A nanobody against an actinomycete polyketide cyclase

An arginine, long and positively charged, follows a proline in a leucine-rich helical stretch near the C-terminus of the target, a polyketide cyclase from Actinomycetes. The binder is a nanobody, and each variant is compared with the parent, the best design so far. All structures and binding effects described here are predictions, and none has been measured.

Target sequence: MHLFECEAIFEAEPAAVWAVWTDVARWHEWDVSKEIARLDGPFQPGVSGWAKQRGTLGGSFTITVVEAGRRWVTECPMPMGKVIFDHVLEPVAGGRVRVVKKVDVEGGSAPLLRLLAPRMRREITESLAALESQVS

Starting nanobody: QVQLVEYGGGSVQAGGYLRLSCVASGSTSLILVMGWYRQAPGKERELVASISDAGSTHYADSVKGRFTISRDNAKNTVYLQMNSLKPEDTAVYYCAAFANIRGYSLYWGQGTQVTVSS

The predicted pose of the binder on its target:
Amino acid sequence: MHLFECEAIFEAEPAAVWAVWTDVARWHEWDVSKEIARLDGPFQPGVSGWAKQRGTLGGSFTITVVEAGRRWVTECPMPMGKVIFDHVLEPVAGGRVRVVKKVDVEGGSAPLLRLLAPRMRREITESLAALESQVS
Amino acid sequence: QVQLVEYGGGSVQAGGYLRLSCVASGSTSLILVMGWYRQAPGKERELVASISDAGSTHYADSVKGRFTISRDNAKNTVYLQMNSLKPEDTAVYYCAAFANIRGYSLYWGQGTQVTVSS
């Protein structure tokens, strides 16, 4: 079930955005919603990590897709379900990049998770703005 | 931790009504979404209705227009008003709470039986 997506056009090269966005251990340095983040191995499919948002105890995630420089997908397990984050970089004219983050939910808890979409949209919008400031 | 207790189940004739309530206790300020699931014999548990901490609601298609979910934040209570009941609404109804307590967790009540006779 698709919930929403957020996008922005950055005045930056796709490679610069990729380098910052995929450096999980440093997310807490620029993403105002993150207190800690780690990846328990190299940045590749099958590798799991952990991230803690401010005001929460955190949660695990697993990288499921990596298309280097262009796209990466994570899955966050939830009780009776999961949240899927799809991260896309699309070059556009003028040395710019279209940065997209898509959110899908699946499983028996999906109807409950759907009601969190406004909160998640605000957090992701803020995260993308912070990412832009790191690469511009 | 979150504890959920359901009230209000019972038996009614088709066309009747019931009102279920679910009282939450414990770490209730960390609850993000509450809802009602139901499980008929031999079937999987299915969503009936849900309500967020901001008041947004969602209903299964089978109950739209007949059931209403609401909440009283001061009492940490969620209600399900069930009107125009049908025999196919017969099930055990479970309160559920989705919270971010030591990670994301889904909490369940013990369930309350609803039986609708034709």

Numbering runs sequentially along each chain rather than by an antibody scheme, and mutations always belong to the binder. The starting design cannot be placed on the target with confidence.

The predicted grip of the L32S/S52A variant on the target loosens. It trades a hydrophobic side chain for a polar one in CDR1 and removes a hydroxyl in CDR2. With no reliable pose before or after, contacts cannot explain the loss.

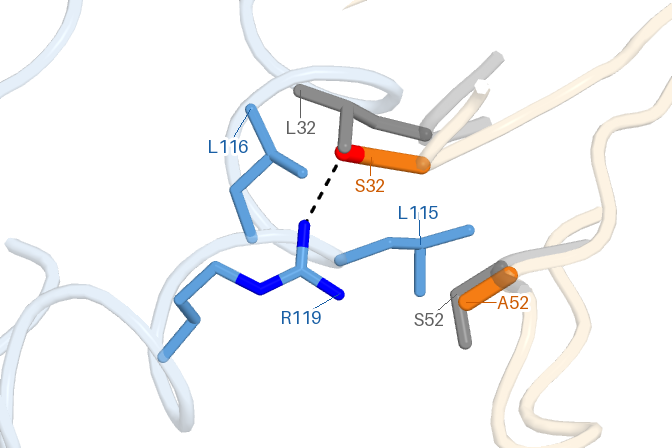
L32S/S52A is shown near target L115, L116 and R119, with old side chains gray, new ones orange and target residues blue. Each close-up shows one of several predicted models, with close polar atoms joined by dashes; only those that persist from model to model count as bonds in the text.

Following V33W/S56M, the binder is expected to bind more weakly. Both mutations add bulk, in CDR1 and CDR2 respectively, but the docking remains uncertain and neither can be singled out.

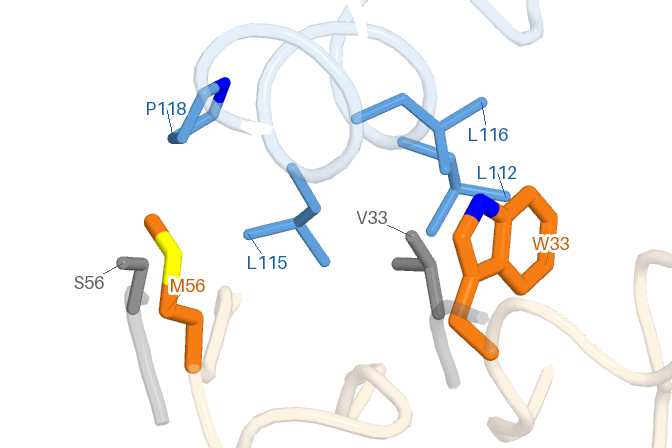
V33W/S56M is shown with target L112, L115, L116 and P118.

It would seem that Y104F leaves predicted affinity where it was. This CDR3 mutation removes only the hydroxyl from an aromatic ring, and the binder still finds no definite position.

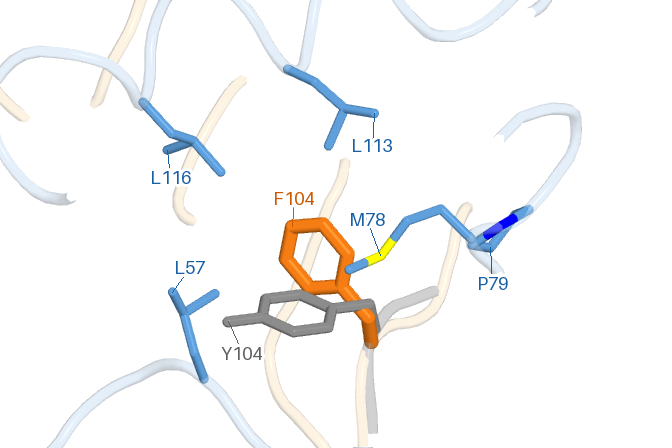
Y104F is shown with target L57, M78, P79, L113 and L116.

The S56V variant is predicted to bind about as well as the parent. A small hydrophobic branch replaces a hydroxyl in CDR2 without settling the pose.

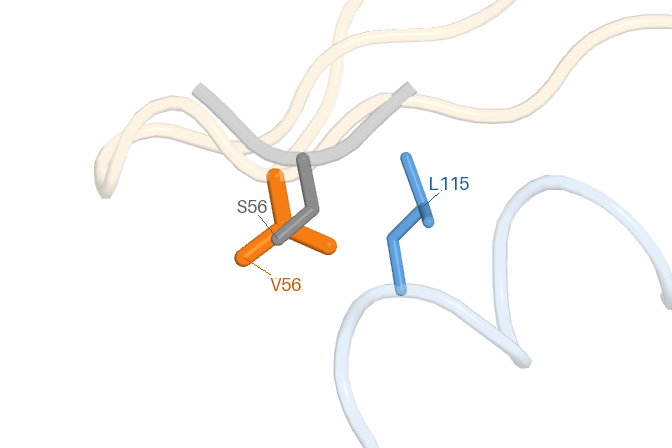
S56V is shown with target L115.

The modelled grip of the L32F/Y104Q variant weakens. CDR1 gains a ring while CDR3 exchanges one for a polar amide, and there are no dependable contacts from which to draw a reason.

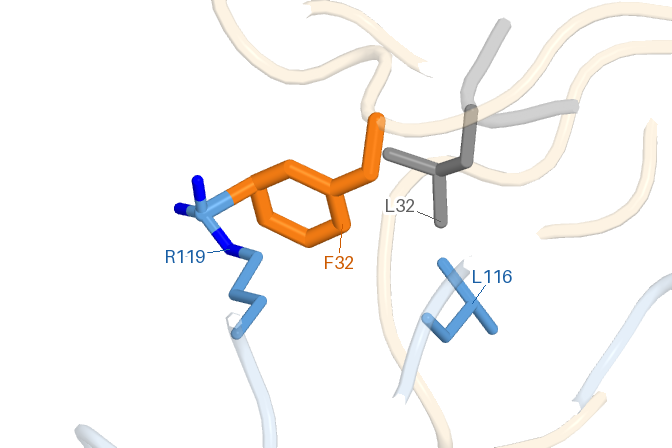
L32F is shown with target L116 and R119.

Following L32I/F98L, computed binding is weaker. Both positions, in CDR1 and CDR3, stay hydrophobic but change shape. The pose is again unresolved, and the starting design remains the parent.

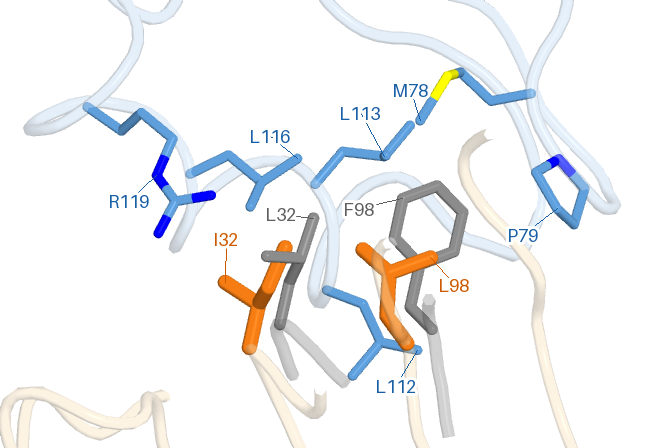
L32I/F98L is shown with target M78, P79, L112, L113, L116 and R119.

A54E appears to raise predicted affinity. The complex now has a credible pose, in which the new CDR2 glutamate forms salt bridges with target R119 and R122. Alanine offers these arginines no charge, whereas a carboxylate can pair with both, which plausibly fixes the binder against the helix. This variant becomes the parent.

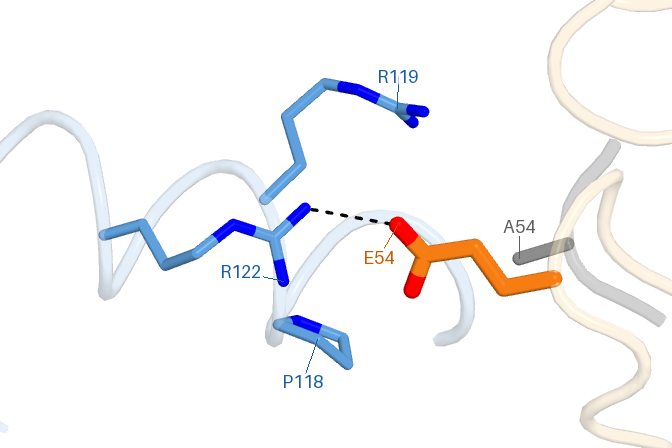
A54E is shown with target P118, R119 and R122.

The Y104M variant is expected to bind more avidly than the parent. Methionine rests against target M78, as the tyrosine does, while binder F98 shifts its packing from target L116 to L112. A flexible, nonpolar chain may suit this spot better than a rigid ring, allowing CDR3 to settle differently. The mutation is kept.

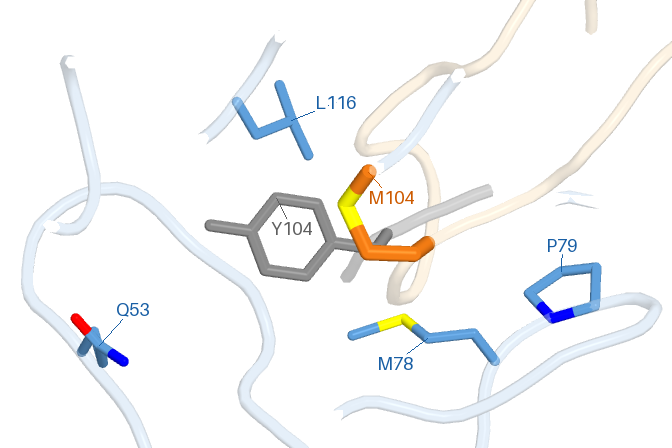
Y104M is shown with target Q53, M78, P79 and L116.

The predicted grip of the I51L/N100L variant neither tightens nor loosens. In CDR2, either isomer at position 51 only grazes target L115, and in CDR3 leucine lies against target T56 just as asparagine does. The extra hydrophobicity finds no new partner, and the pair is not retained.

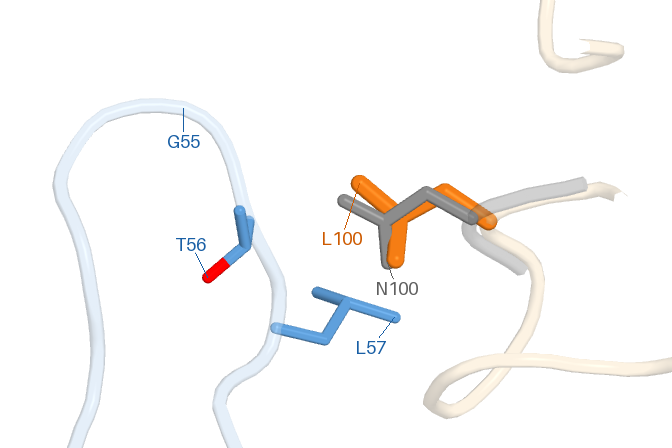
N100L is shown with target G55, T56 and L57.

Following R102K, the binder is computed to bind as strongly as before. Both long, basic side chains pack from CDR3 against target L57, suggesting that the guanidinium group adds nothing special. Arginine stays.

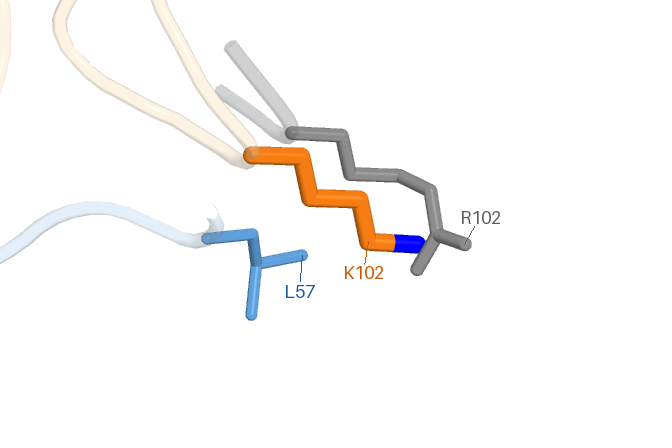
R102K is shown with target L57.

It would seem that G35W/L106V leaves predicted affinity far lower, and the defined pose disappears. In the parent, G35 of CDR1 lightly touches target L112, and L106 of CDR3 packs against target P79 and M80. Tryptophan may not fit where glycine sits, or valine may be too short to reach the target loop; the pair does not separate these possibilities.

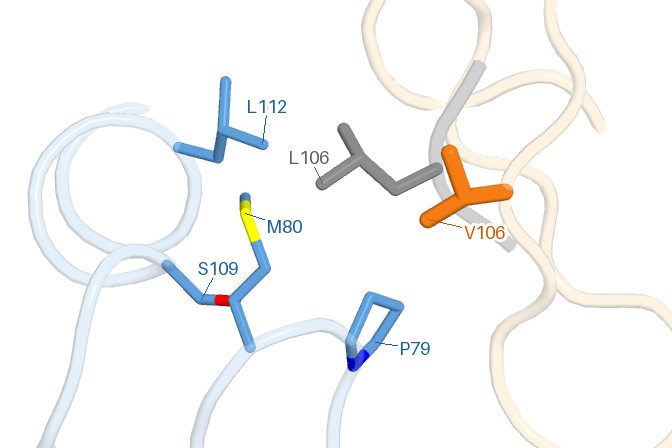
L106V is shown with target P79, M80, S109 and L112.

The T57L/F98L variant is predicted to bind more avidly than the parent. Position 57 in CDR2 merely brushes target L115 either way. At 98, leucine keeps the contacts with target L112 and L113, gives up P79 and S109, and gains L116, while binder M104 now reaches target P79. The smaller side chain may nest better among the helix leucines, but F98L also appears in the weaker L32I/F98L variant and is never tested alone. Both mutations are carried forward.

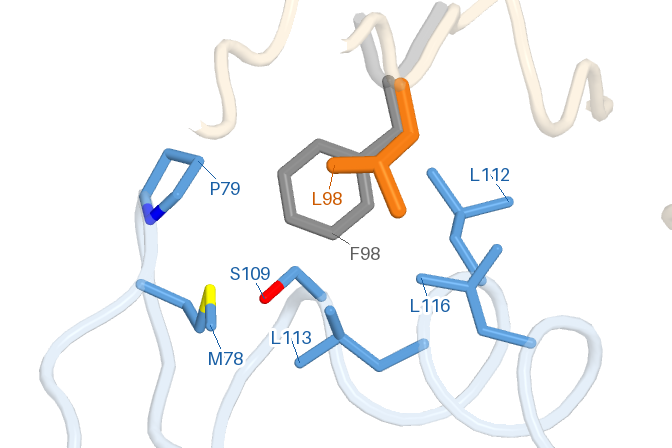
F98L is shown with target M78, P79, S109, L112, L113 and L116.

The computed grip of the L57Y/R102I variant loosens. Tyrosine at binder position 57 stays at the margin of target L115, while isoleucine at 102 loses the steady contact with the target's own L57. Since lysine preserves that contact, reach may matter at 102, although the tyrosine could share the blame.

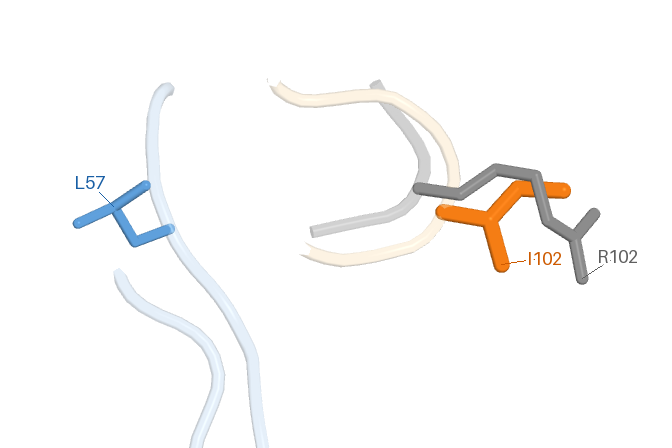
R102I is shown with target L57.

Following S56Y/N100K, the binder is expected to bind more strongly. Serine at 56 only skims target L115 and P118, whereas tyrosine packs against P118, and aromatic faces generally pair well with proline rings. At 100, packing against target T56 gives way to glancing contacts with Q53, G55 and T56. The tyrosine offers the readier explanation, but its effect is not isolated. The pair enters the parent.

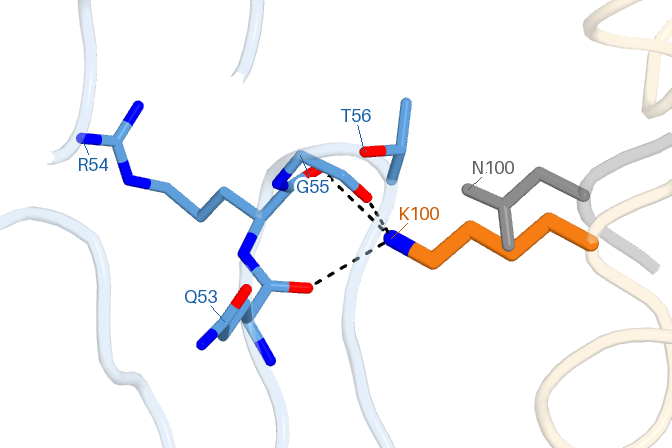
N100K is shown with target Q53, R54, G55 and T56.

E54W appears to leave predicted affinity much lower. Tryptophan lies against target P118, R119 and R122, but the salt bridges are gone. Taken with the gain from A54E, this suggests that the arginines need a negative partner, and that covering them with a large ring is a poor substitute.

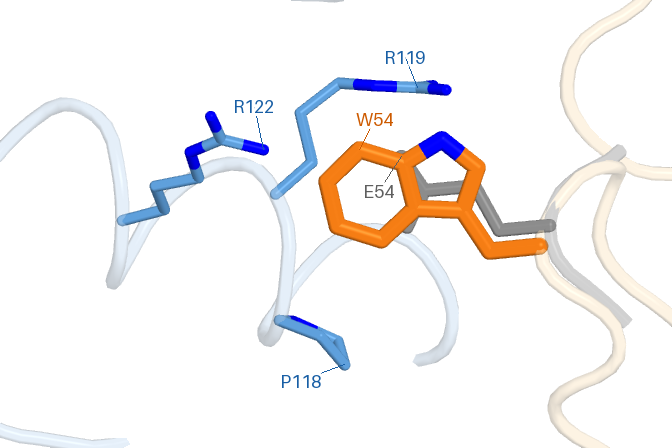
E54W is shown with target P118, R119 and R122.

The I51Y/H58N variant is expected to bind about as well as the parent. Position 51 still hardly meets target L115, even with a ring. At 58 in CDR2, asparagine reproduces the hydrogen bond and packing that histidine makes with target R114, so either polar group seems to serve. The parent is unchanged.

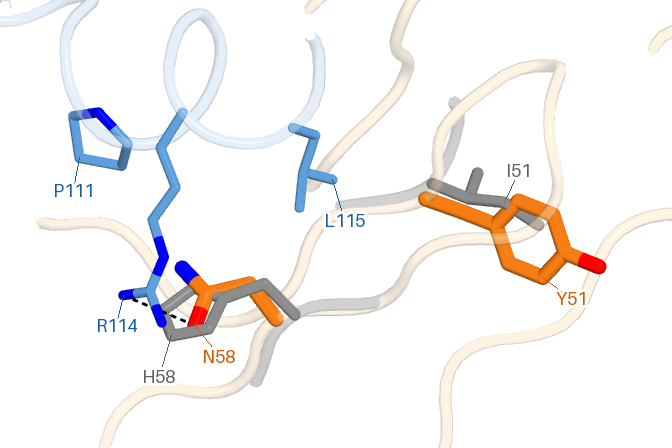
I51Y/H58N is shown with target P111, R114 and L115.

The modelled grip of the S105N variant holds steady. Both residues at this CDR3 position have only fleeting contact with target P79. Binder K100 gains a hydrogen bond to the backbone of target T56, but with no evident benefit, and the mutation is set aside.

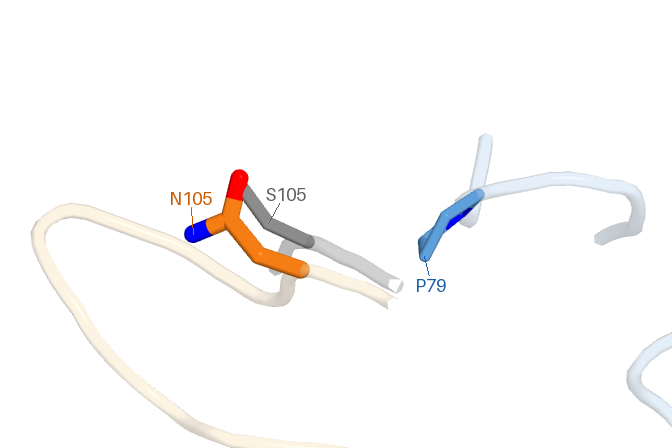
S105N is shown with target P79.

Following S52G, predicted binding is weaker. Serine packs against target L115, which glycine can scarcely reach. Losing even this small side chain probably leaves a gap, and it may also make CDR2 more flexible.

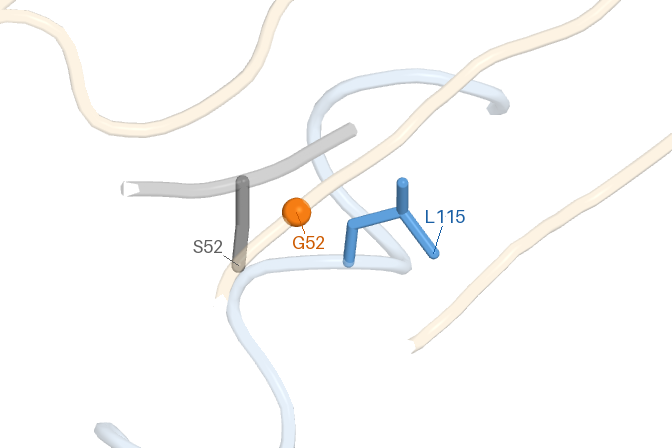
S52G is shown with target L115.

The best design overall is therefore the parent carrying A54E/S56Y/T57L/F98L/N100K/Y104M. It is predicted to bind far better than the starting nanobody, and its interface is modelled with confidence.

Final nanobody: QVQLVEYGGGSVQAGGYLRLSCVASGSTSLILVMGWYRQAPGKERELVASISDEGYLHYADSVKGRFTISRDNAKNTVYLQMNSLKPEDTAVYYCAALAKIRGMSLYWGQGTQVTVSS

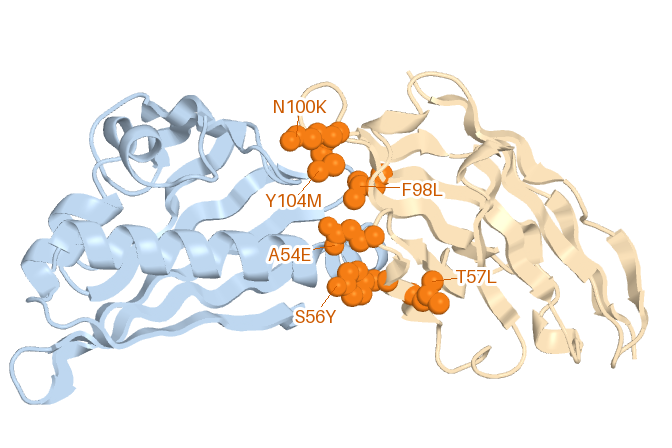
The whole final complex is shown with the target pale blue, the binder pale orange and side chains that differ from the start as orange spheres.

The predictions favor a binder that pairs charge with the target's arginines and fits hydrophobic side chains around its leucines. The clearest preference is for an acid at position 54, bridging target R119 and R122, with binder D53 also engaging R119. Along the same helical stretch, the favored design has a tyrosine at 56 against target P118, a serine at 52 against L115, and a hydrogen-bonding histidine at 58 beside R114, where asparagine also appears acceptable.

Target L112, L113, L115 and L116 are covered by the moderately sized aliphatic side chains of binder L32, V33 and L98. On the neighboring patch, target M78 and P79 take the flexible methionine at 104, and P79 and M80 take the leucine at 106. The framework completes the surface: binder W108 meets target M80, L47 meets P111, and Y37 packs on L112 while hydrogen bonding to the backbone of G108.

The models argue against replacing the acid at 54 with a large neutral ring or stripping the side chain from 52. Less certainly, because the evidence comes from paired mutations, they discourage altering L32, adding bulk at 33 or 35, and shortening 102 or 106. The substitutions tried at the peripheral positions 51 and 105 offer no predicted gain.